Side-chain variants of a nanobody modelled against Lipoprotein

The target was Lipoprotein: MGKSNHYIYSIIFLILLVLTGCGKKYTITPDLLPTAHVNQEYRQLIQISGGQVVDKNAELTTDIPEDLGITVKPENDLSRYNIIEIKGKPKYEGTYSISIYADFFGGGNNEIKKTYTLKVEK

The starting binder was a nanobody, numbered sequentially along its chain: QLQLVESGGGLVQAGGSLRLSCTASGSAKAMGWFRQGPGKEREFVAYIRWSNGRTYYADSVKGRFTISRDNAKNTLYLQMNSLKSEDTAVYYCAAVRLGGFLFSVWGKGTRVTVSS

Structure prediction before any mutation:
């Protein structure tokens, strides 16, 4: 009786460990960018977690026009492409894409490919 | 000073094909195509990262359009197949400067008209 209960708890514990261990090692947040508004200050951080991005391989591109008033770049020299900042006060409405590619030191073939939509409304 | 010159626009029937070209006067981090249809905002079509040839496409053109490059000629191409009337637009070549993050260099555009 005690052994079979012990086996059941061990199996459940192993299942829980496997389930928690099956999560993605490398992640990017948020899933979606919040909507921006014309003439309102906007700031959002995109965070890539689970490992150090290989900066020389990293790609950050966007179709945001230079005159919109929004910049997209790594937040600082320490985090580099692990933290990307979207910041500014947009001057007009539009819908834009921000595309990110990253791979990782020691990450083998693992990579992040993510395209965000930034919507700017009145 | 980086300059971009597009060519290859024209009138084509729906279901047809057209190939756009863009020649750059210097090096770029990435080059791509944007388009602006009648009464619409300019929208992303496709781009290519110059160093490694990695490509990105808008969902509306995936499977129909192919972006490519010729490094020796410093030329970007957009092969447009299975054209639809909603593809009617002025197509702009654009580039990201070395050290930049935004498309900040723009060509004057080439017109594509798709007749139904």
């Amino acid at each position: 009786m005690g052994k079979s209960n012990h086996y059941i708890y061990s199996i459940i514990f192993l299942i829980l460990l496997v389930l928690t261990g099956c999560g993605k090692k490398y992640t990017i947040t948020p899933d979606l960018l919040p909507t921006a508004h014309v003439n309102q200050e906007y700031r959002q951080l995109i965070q890539i977690s689970g490992g150090q991005v290989v900066d020389k391989n990293a790609e950050l591109t966007t179709d945001i026009p230079e005159d919109l008033g929004i910049t997209v770049k790594p937040e600082n020299d320490l985090s580099r492409y692990n933290i990307i900042e979207i910041k500014g006060k947009p001057k007009y409405e539009g819908t834009y894409s921000i595309s990110i590619y990253a791979d990782f030191f020691g990450g083998g073939n693992n990579e992040i490919k993510k395209t965000y939509t930034l919507k700017v409304e009145k | 000073q980086l300059q971009l010159v597009e060519s290859g626009g024209g009138l084509v029937q729906a279901g047809g094909s057209l190939r756009l070209s863009c020649t750059a006067s210097g090096s770029a981090k990435a080059m791509g195509w944007f388009r602006q249809g009648p009464g619409k905002e300019r929208e992303f079509v496709a781009y290519i990262r110059w160093s490694n040839g990695r490509t990105y496409y808008a969902d509306s053109v995936k499977g129909r359009f192919t972006i490519s490059r010729d490094n020796a000629k410093n030329t970007l191409y957009l092969q447009m197949n299975s054209l639809k009337s909603e593809d009617t637009a002025v197509y702009y070549c654009a580039a990201v400067r070395l050290g930049g993050f935004l498309f900040s260099v723009w060509g004057k555009g080439t017109r594509v008209t798709v007749s139904s």

No binding was measured, and all structures and outcomes described here are computed predictions.

Trial 1 changed Y to E at position 47, where the binder's CDR2 begins, and predicted binding moved sharply upward. The tyrosine had hydrogen-bonded to target T61 and rested against both T61 and S99. The glutamate kept the bond and the packing with T61. Elsewhere, binder E41 gained a hydrogen bond to target T95 and binder F44 settled against target S97 and T115, while binder F101 left target Y81. Removing the bulky ring may have let the framework sit closer to these target strands. The variant became the reference, the best design so far and the basis for subsequent mutation.

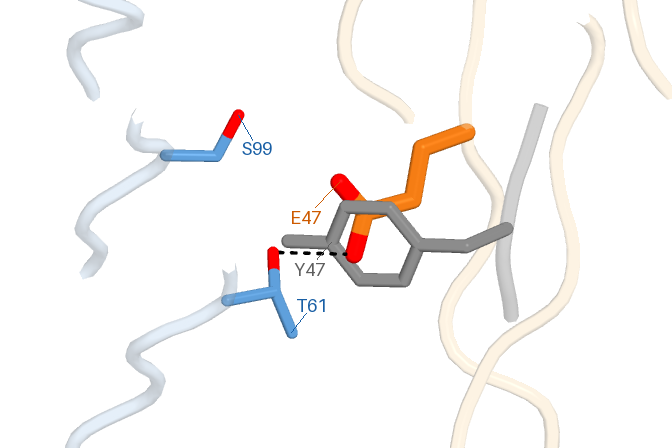
Y to E at position 47, with the old side chain in gray, the new one in orange and target T61 and S99 in blue. These views use one predicted model apiece and draw its polar contacts as dashes; the text goes by what most predictions agree on, which may be fewer bonds.

In trial 2, F to W at position 103, in the binder's CDR3, greatly loosened modelled binding. The phenylalanine had lain against target D63 while its backbone hydrogen-bonded to that of target T62. With tryptophan, the binder could not be placed reliably, perhaps because the larger ring did not fit beside the paired backbones. F103 was retained.

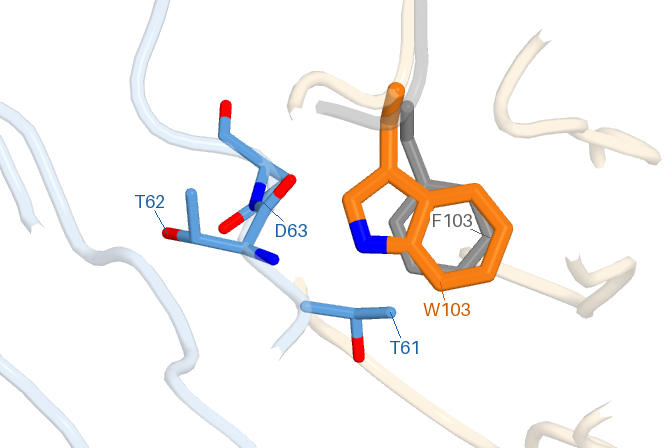
F to W at position 103, laid onto the reference pose beside target T61, T62 and D63.

The variant of trial 3, Y to I at position 56 at the far end of CDR2, was predicted to engage the target more strongly than the reference did. The tyrosine had hydrogen-bonded to target E59 and touched S99 and K113, whereas isoleucine kept only the S99 contact. Binder N52 also lost its bond to target E59, binder R54 left target K113, and binder E47 came near the like charge of E59. In exchange, binder E41 formed a salt bridge with target K119 and binder F103 met target T61. The smaller side chain seemingly allowed a fit that outweighed the losses, and it was carried forward.

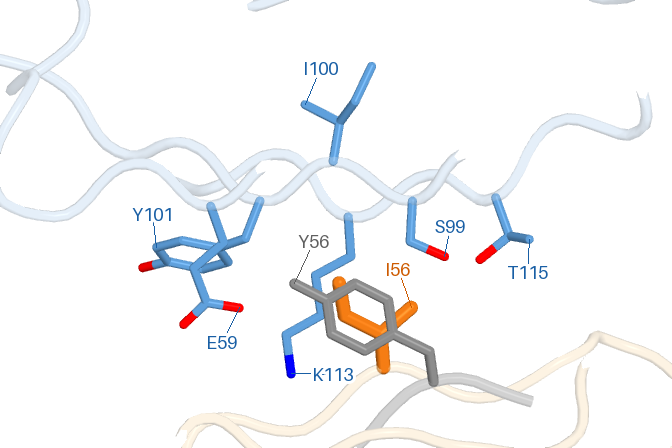
Y to I at position 56, shown with target E59, S99, Y101 and K113.

In trial 4, F to I at position 101 in CDR3 raised the expected affinity. The phenylalanine had reached across target L60, K73 and P74. Isoleucine lay against L60 and T62 instead and preserved the main-chain hydrogen bond to T62. A compact, branched hydrophobic group may suit this strand better than a ring extending beyond it. The reference now carried E47, I56 and I101.

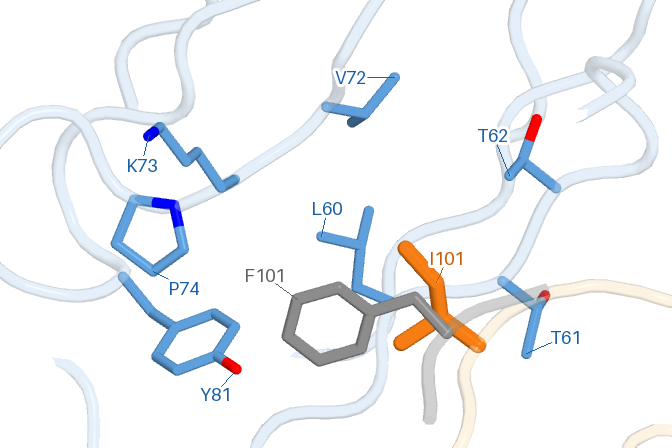
F to I at position 101, among target L60, T62, K73 and P74.

When the binder carried V to Y at position 96 in trial 5, its predicted affinity fell steeply. This valine, early in CDR3, had only grazed target T61, yet the tyrosine variant yielded no dependable complex. A large ring probably could not be accommodated there, and the mutation was dropped.

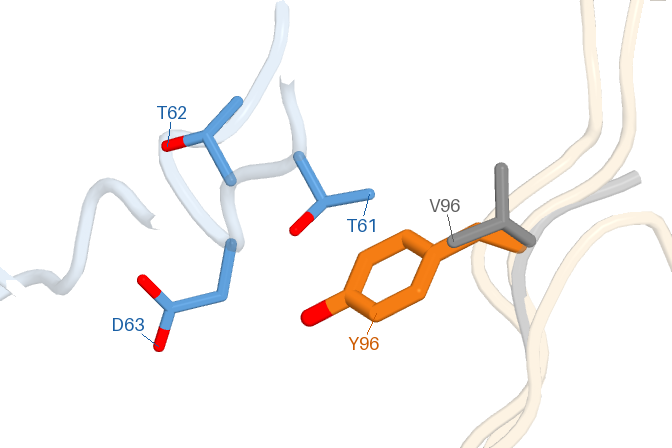
V to Y at position 96, superimposed on the reference pose near target T61, T62 and D63.

Trial 6 assessed I to Y at position 101, and the modelled binder underperformed the reference. The tyrosine maintained both the backbone bond and the packing with target T62, but lost the isoleucine's contact with target L60. Both aromatic residues tried here thus ranked below isoleucine, suggesting that an aliphatic shape better matched the surface formed by L60 and T62. I101 stayed.

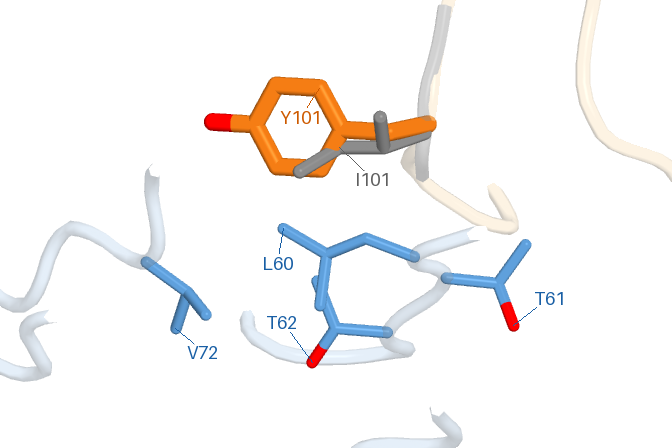
I to Y at binder position 101, beside target L60, T61, T62 and V72.

Trial 7 changed R to N at position 54 in CDR2, and predicted binding went sharply downward. The arginine had formed a salt bridge with target E59, and had both hydrogen-bonded to and leaned on target Y101. No trustworthy arrangement emerged with asparagine, which presumably lacked the charge and reach to serve both partners. The reference was unchanged.

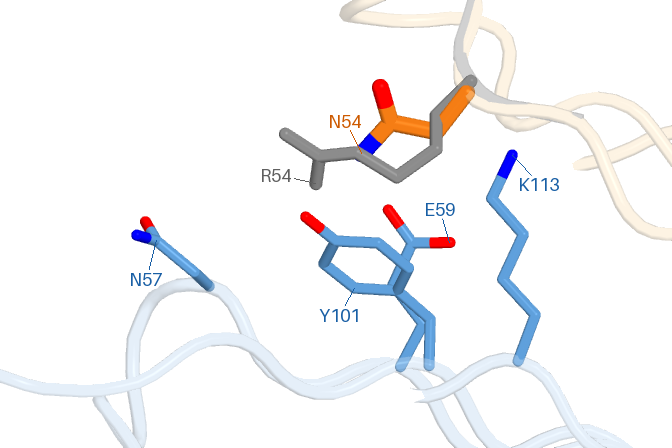
R to N at position 54, laid onto the reference pose with target N57, E59, Y101 and K113.

Introduced into the reference in trial 8, R to K at position 49 severely weakened computed binding. This CDR2 arginine had lain against target E59 and formed a salt bridge with it. Lysine preserved the positive charge, but the binder's placement became uncertain. The broad guanidinium group, with its several hydrogen-bond donors, may therefore have mattered beyond its charge. R49 was kept.

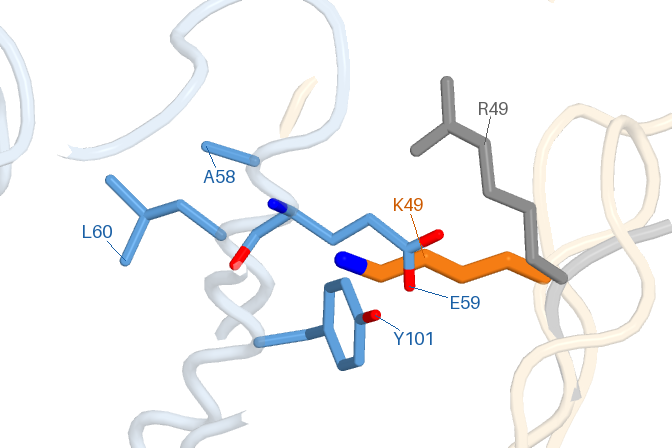
R to K at position 49, overlaid on the reference pose near target A58, E59, L60 and Y101.

The variant of trial 9, E to A at position 47, was predicted to engage the target far less strongly than the reference did. By this stage the glutamate hydrogen-bonded to both target T61 and S99 and packed against T61, while alanine made no persistent contact and was discarded. The benefit in trial 1 thus probably involved more than removing bulk, since a carboxylate can accept bonds from both hydroxyl groups.

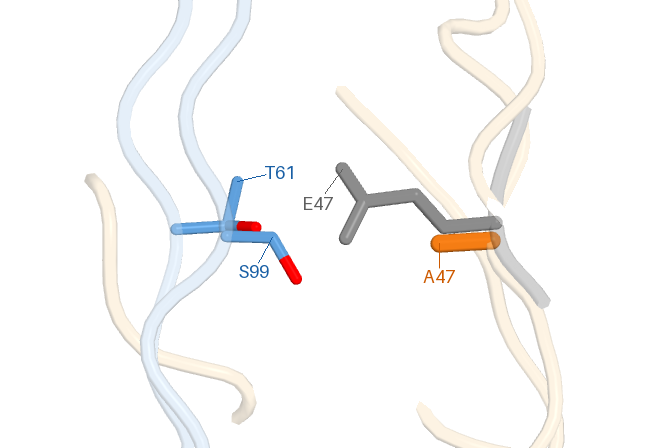
E to A at position 47, opposite target T61 and S99.

In trial 10, V to S at position 96 greatly lowered the expected affinity. The complex could no longer be modelled with confidence, which the valine's marginal contact with target T61 did not explain. Since a larger residue and a smaller polar one had both fared badly, valine may have supported the shape of CDR3. It remained in place.

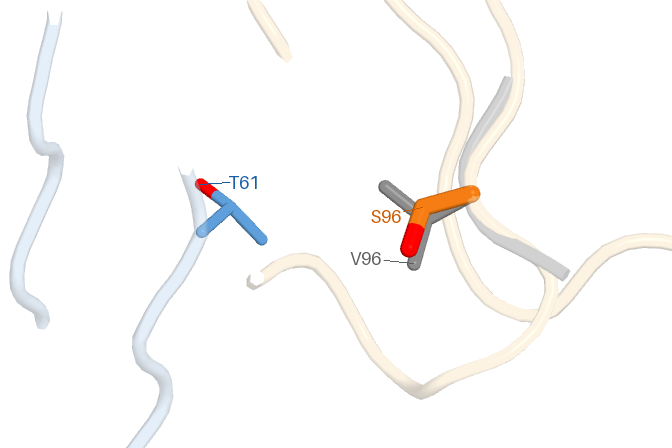
V to S at position 96, laid onto the reference pose beside target T61.

With R to S at position 54 in trial 11, the binder's predicted affinity fell far below that of the reference. No reliable binding mode was found, and the mutation was set aside. Serine can form hydrogen bonds, but it is short and neutral, and probably could not replace the arginine's links to target E59 and Y101.

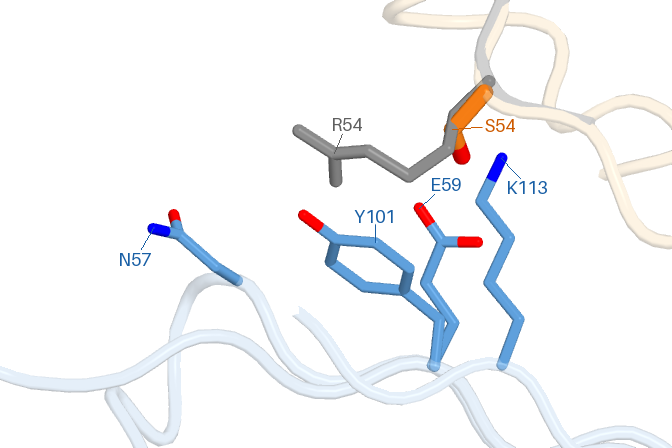
R to S at position 54, superimposed on the reference pose near target E59 and Y101.

Trial 12 assessed F to N at position 103, and the binder fell well short of the reference in the prediction. The phenylalanine had covered target T61 next to the backbone bond with T62, whereas the asparagine variant had no well-defined position on the target. Although that bond uses no side-chain atoms, it may have relied on the ring to hold the main chain in place. The mutation was not kept.

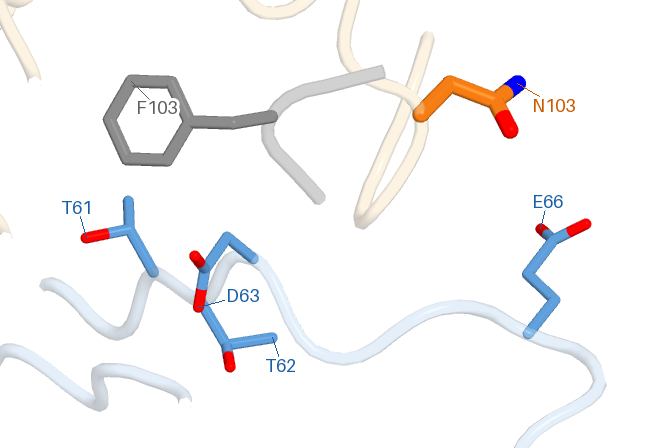
F to N at position 103, overlaid on the reference pose with target T61, T62, D63 and E66.

Trial 13 changed F to L at position 103, and computed binding turned steeply downward. Leucine gave no credible complex in which the contacts with target T61 and T62 could be followed. Hydrophobicity alone was apparently insufficient without the flat ring, and the reference kept its phenylalanine.

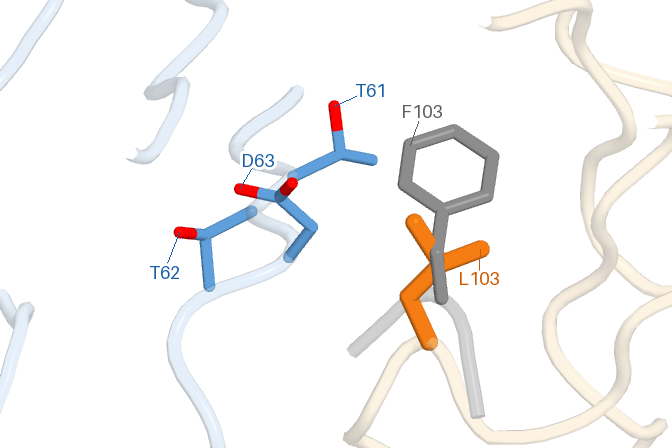
F to L at position 103, laid onto the reference pose near target T61, T62 and D63.

Built into the reference in trial 14, L to D at position 102 greatly loosened predicted binding. This CDR3 leucine had rested against D63 and E66 in an acidic target loop. The aspartate variant could not be positioned with any certainty, plausibly because it brought a negative charge toward two others while removing nonpolar surface. L102 was retained.

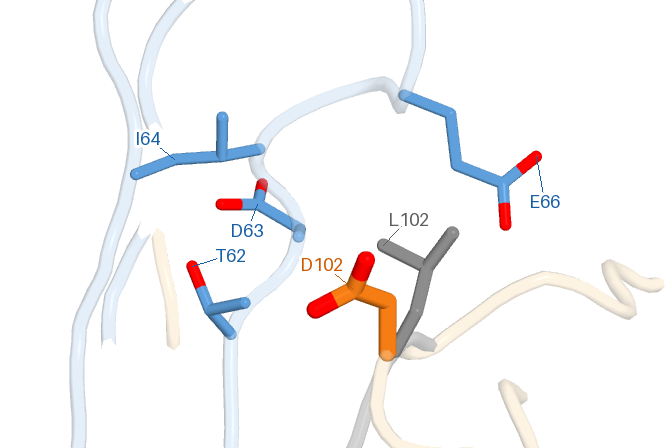
L to D at position 102, superimposed on the reference pose beside target T62, D63, I64 and E66.

The variant of trial 15, R to V at position 54, was modelled as engaging the target much more weakly than the reference did. Its orientation on the target was unresolved, and it was not carried forward. Valine offers neither a charge for target E59 nor a side-chain hydrogen bond for target Y101, which probably accounted for the loss.

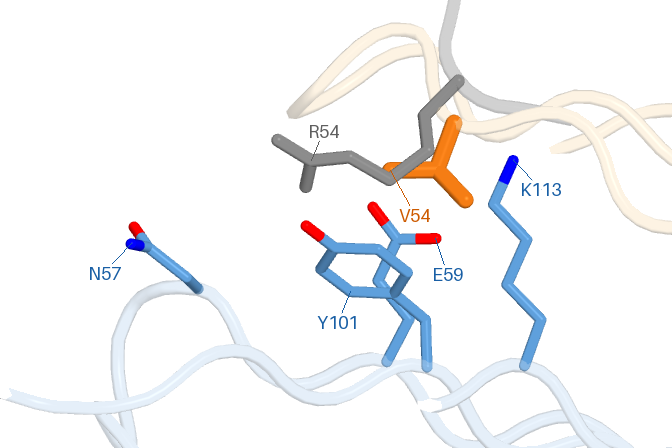
R to V at position 54, overlaid on the reference pose with target E59 and Y101.

In trial 16, R to F at position 54 lowered the expected affinity by a wide margin. The ring still lay against target Y101, but the hydrogen bond to that residue and the salt bridge to target E59 were gone. Binder R49 gained a bond to the backbone of target N57, while binder E47 lost its packing against target T61. Packing at position 54 seemed unable to replace the polar interactions, and arginine stayed.

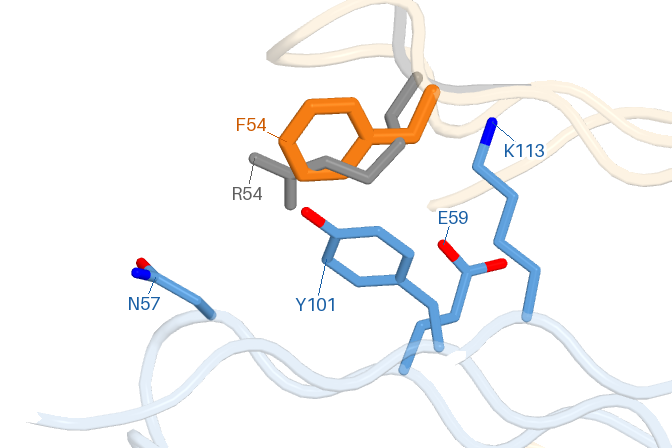
R to F at position 54, shown with target N57, E59, Y101 and K113.

When the binder carried F to H at position 103 in trial 17, its predicted affinity dropped sharply. Histidine retains a flat ring, yet no convincing complex was obtained. Being smaller and more polar, it may have covered target T61 too poorly to support the neighbouring backbone bond with T62. The reference stood.

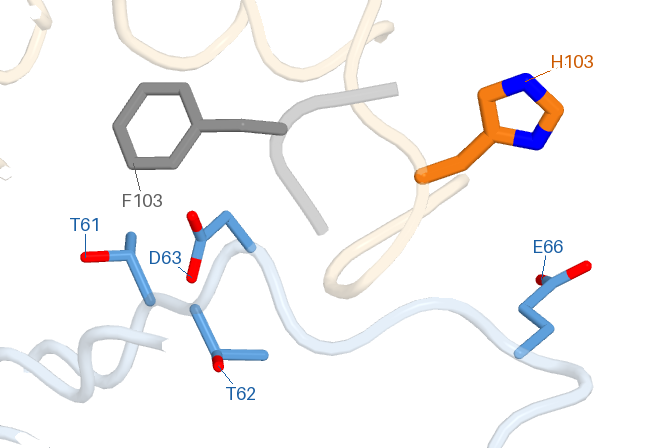
F to H at position 103, laid onto the reference pose beside target T61, T62, D63 and E66.

Trial 18 assessed E to D at position 47, and the modelled binder greatly underperformed the reference. Aspartate kept the hydrogen bond to target T61 but lost the packing against it and the bond to target S99. With the charge unchanged, the likely cause was the shorter reach of a side chain lacking one methylene group. E47 was kept.

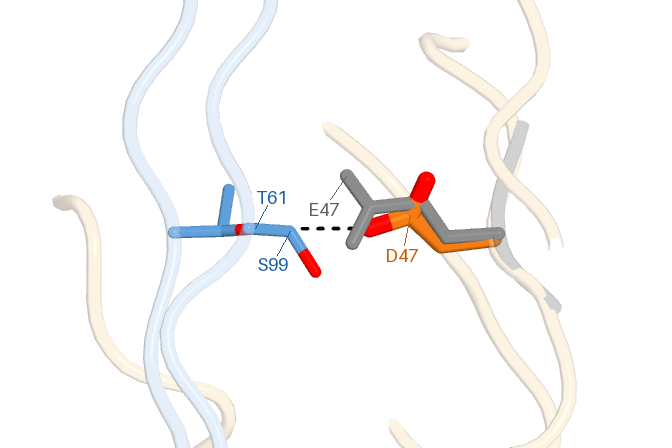
E to D at position 47, opposite target T61 and S99.

Trial 19 changed I to Y at position 56, restoring the starting residue, and predicted binding moved downward. Tyrosine kept the contact with target S99 and again reached target E59 and K113. Binder N52 regained its bond to E59, and binder R54 packed against the same residue. However, binder F103 lost its packing with target T61, binder W106 left target D63, and the packing of binder E41 shifted from target T95 to G94. As in trial 3, richer contacts around CDR2 appeared to come at the expense of the fit elsewhere, and isoleucine was retained.

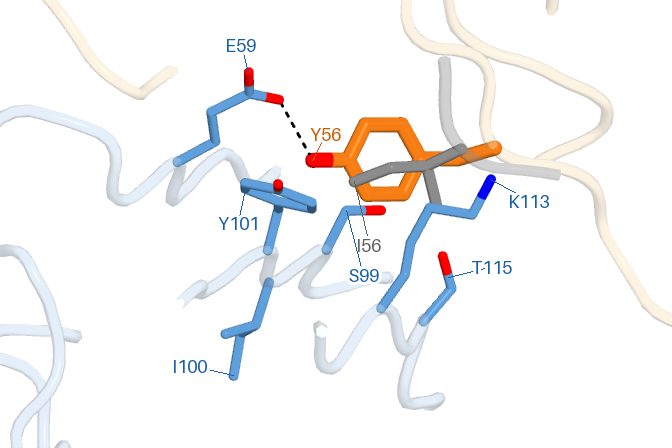
I to Y at position 56, shown with target E59, S99, Y101 and K113.

The best design overall was the reference established in trial 4, which combined Y to E at position 47, Y to I at position 56 and F to I at position 101. It ranked far above the starting binder in the predictions, and its interface was modelled with confidence.

Its sequence was: QLQLVESGGGLVQAGGSLRLSCTASGSAKAMGWFRQGPGKEREFVAEIRWSNGRTIYADSVKGRFTISRDNAKNTLYLQMNSLKSEDTAVYYCAAVRLGGILFSVWGKGTRVTVSS

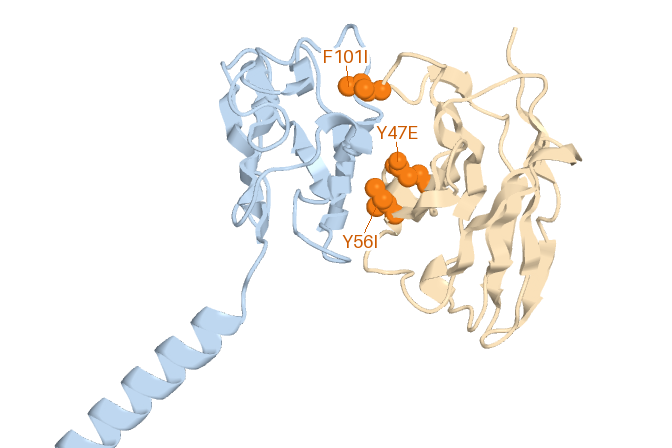
The whole final complex, with the target in pale blue, the binder in pale orange and the side chains that differ from the start as orange spheres.

Taken together, the predictions favored a binder that met the target strand from E59 to T62 with polar side chains around CDR2 and hydrophobic ones in CDR3. They favored arginine at binder positions 49 and 54, both paired with target E59, and a glutamate at position 47 long enough to reach target T61 and S99. In CDR3 they favored isoleucine at 101 and phenylalanine at 103, each bonded through its backbone to target T62, with leucine between them against the acidic loop and valine at 96. Isoleucine was preferred at 56, against target S99. Binder F34, E41, R42, F44, T55 and W106 added contacts, although their importance was not tested.

The predictions disfavored tyrosine at binder positions 47 and 56, the aromatic residues tried at 101, a negative charge at 102, and every neutral replacement tried at 54. Neither tyrosine nor serine was tolerated at 96. Even conservative exchanges, namely aspartate at 47, lysine at 49 and tryptophan or leucine at 103, carried large predicted costs, suggesting that this surface required the appropriate side-chain length and shape as well as the appropriate chemical class.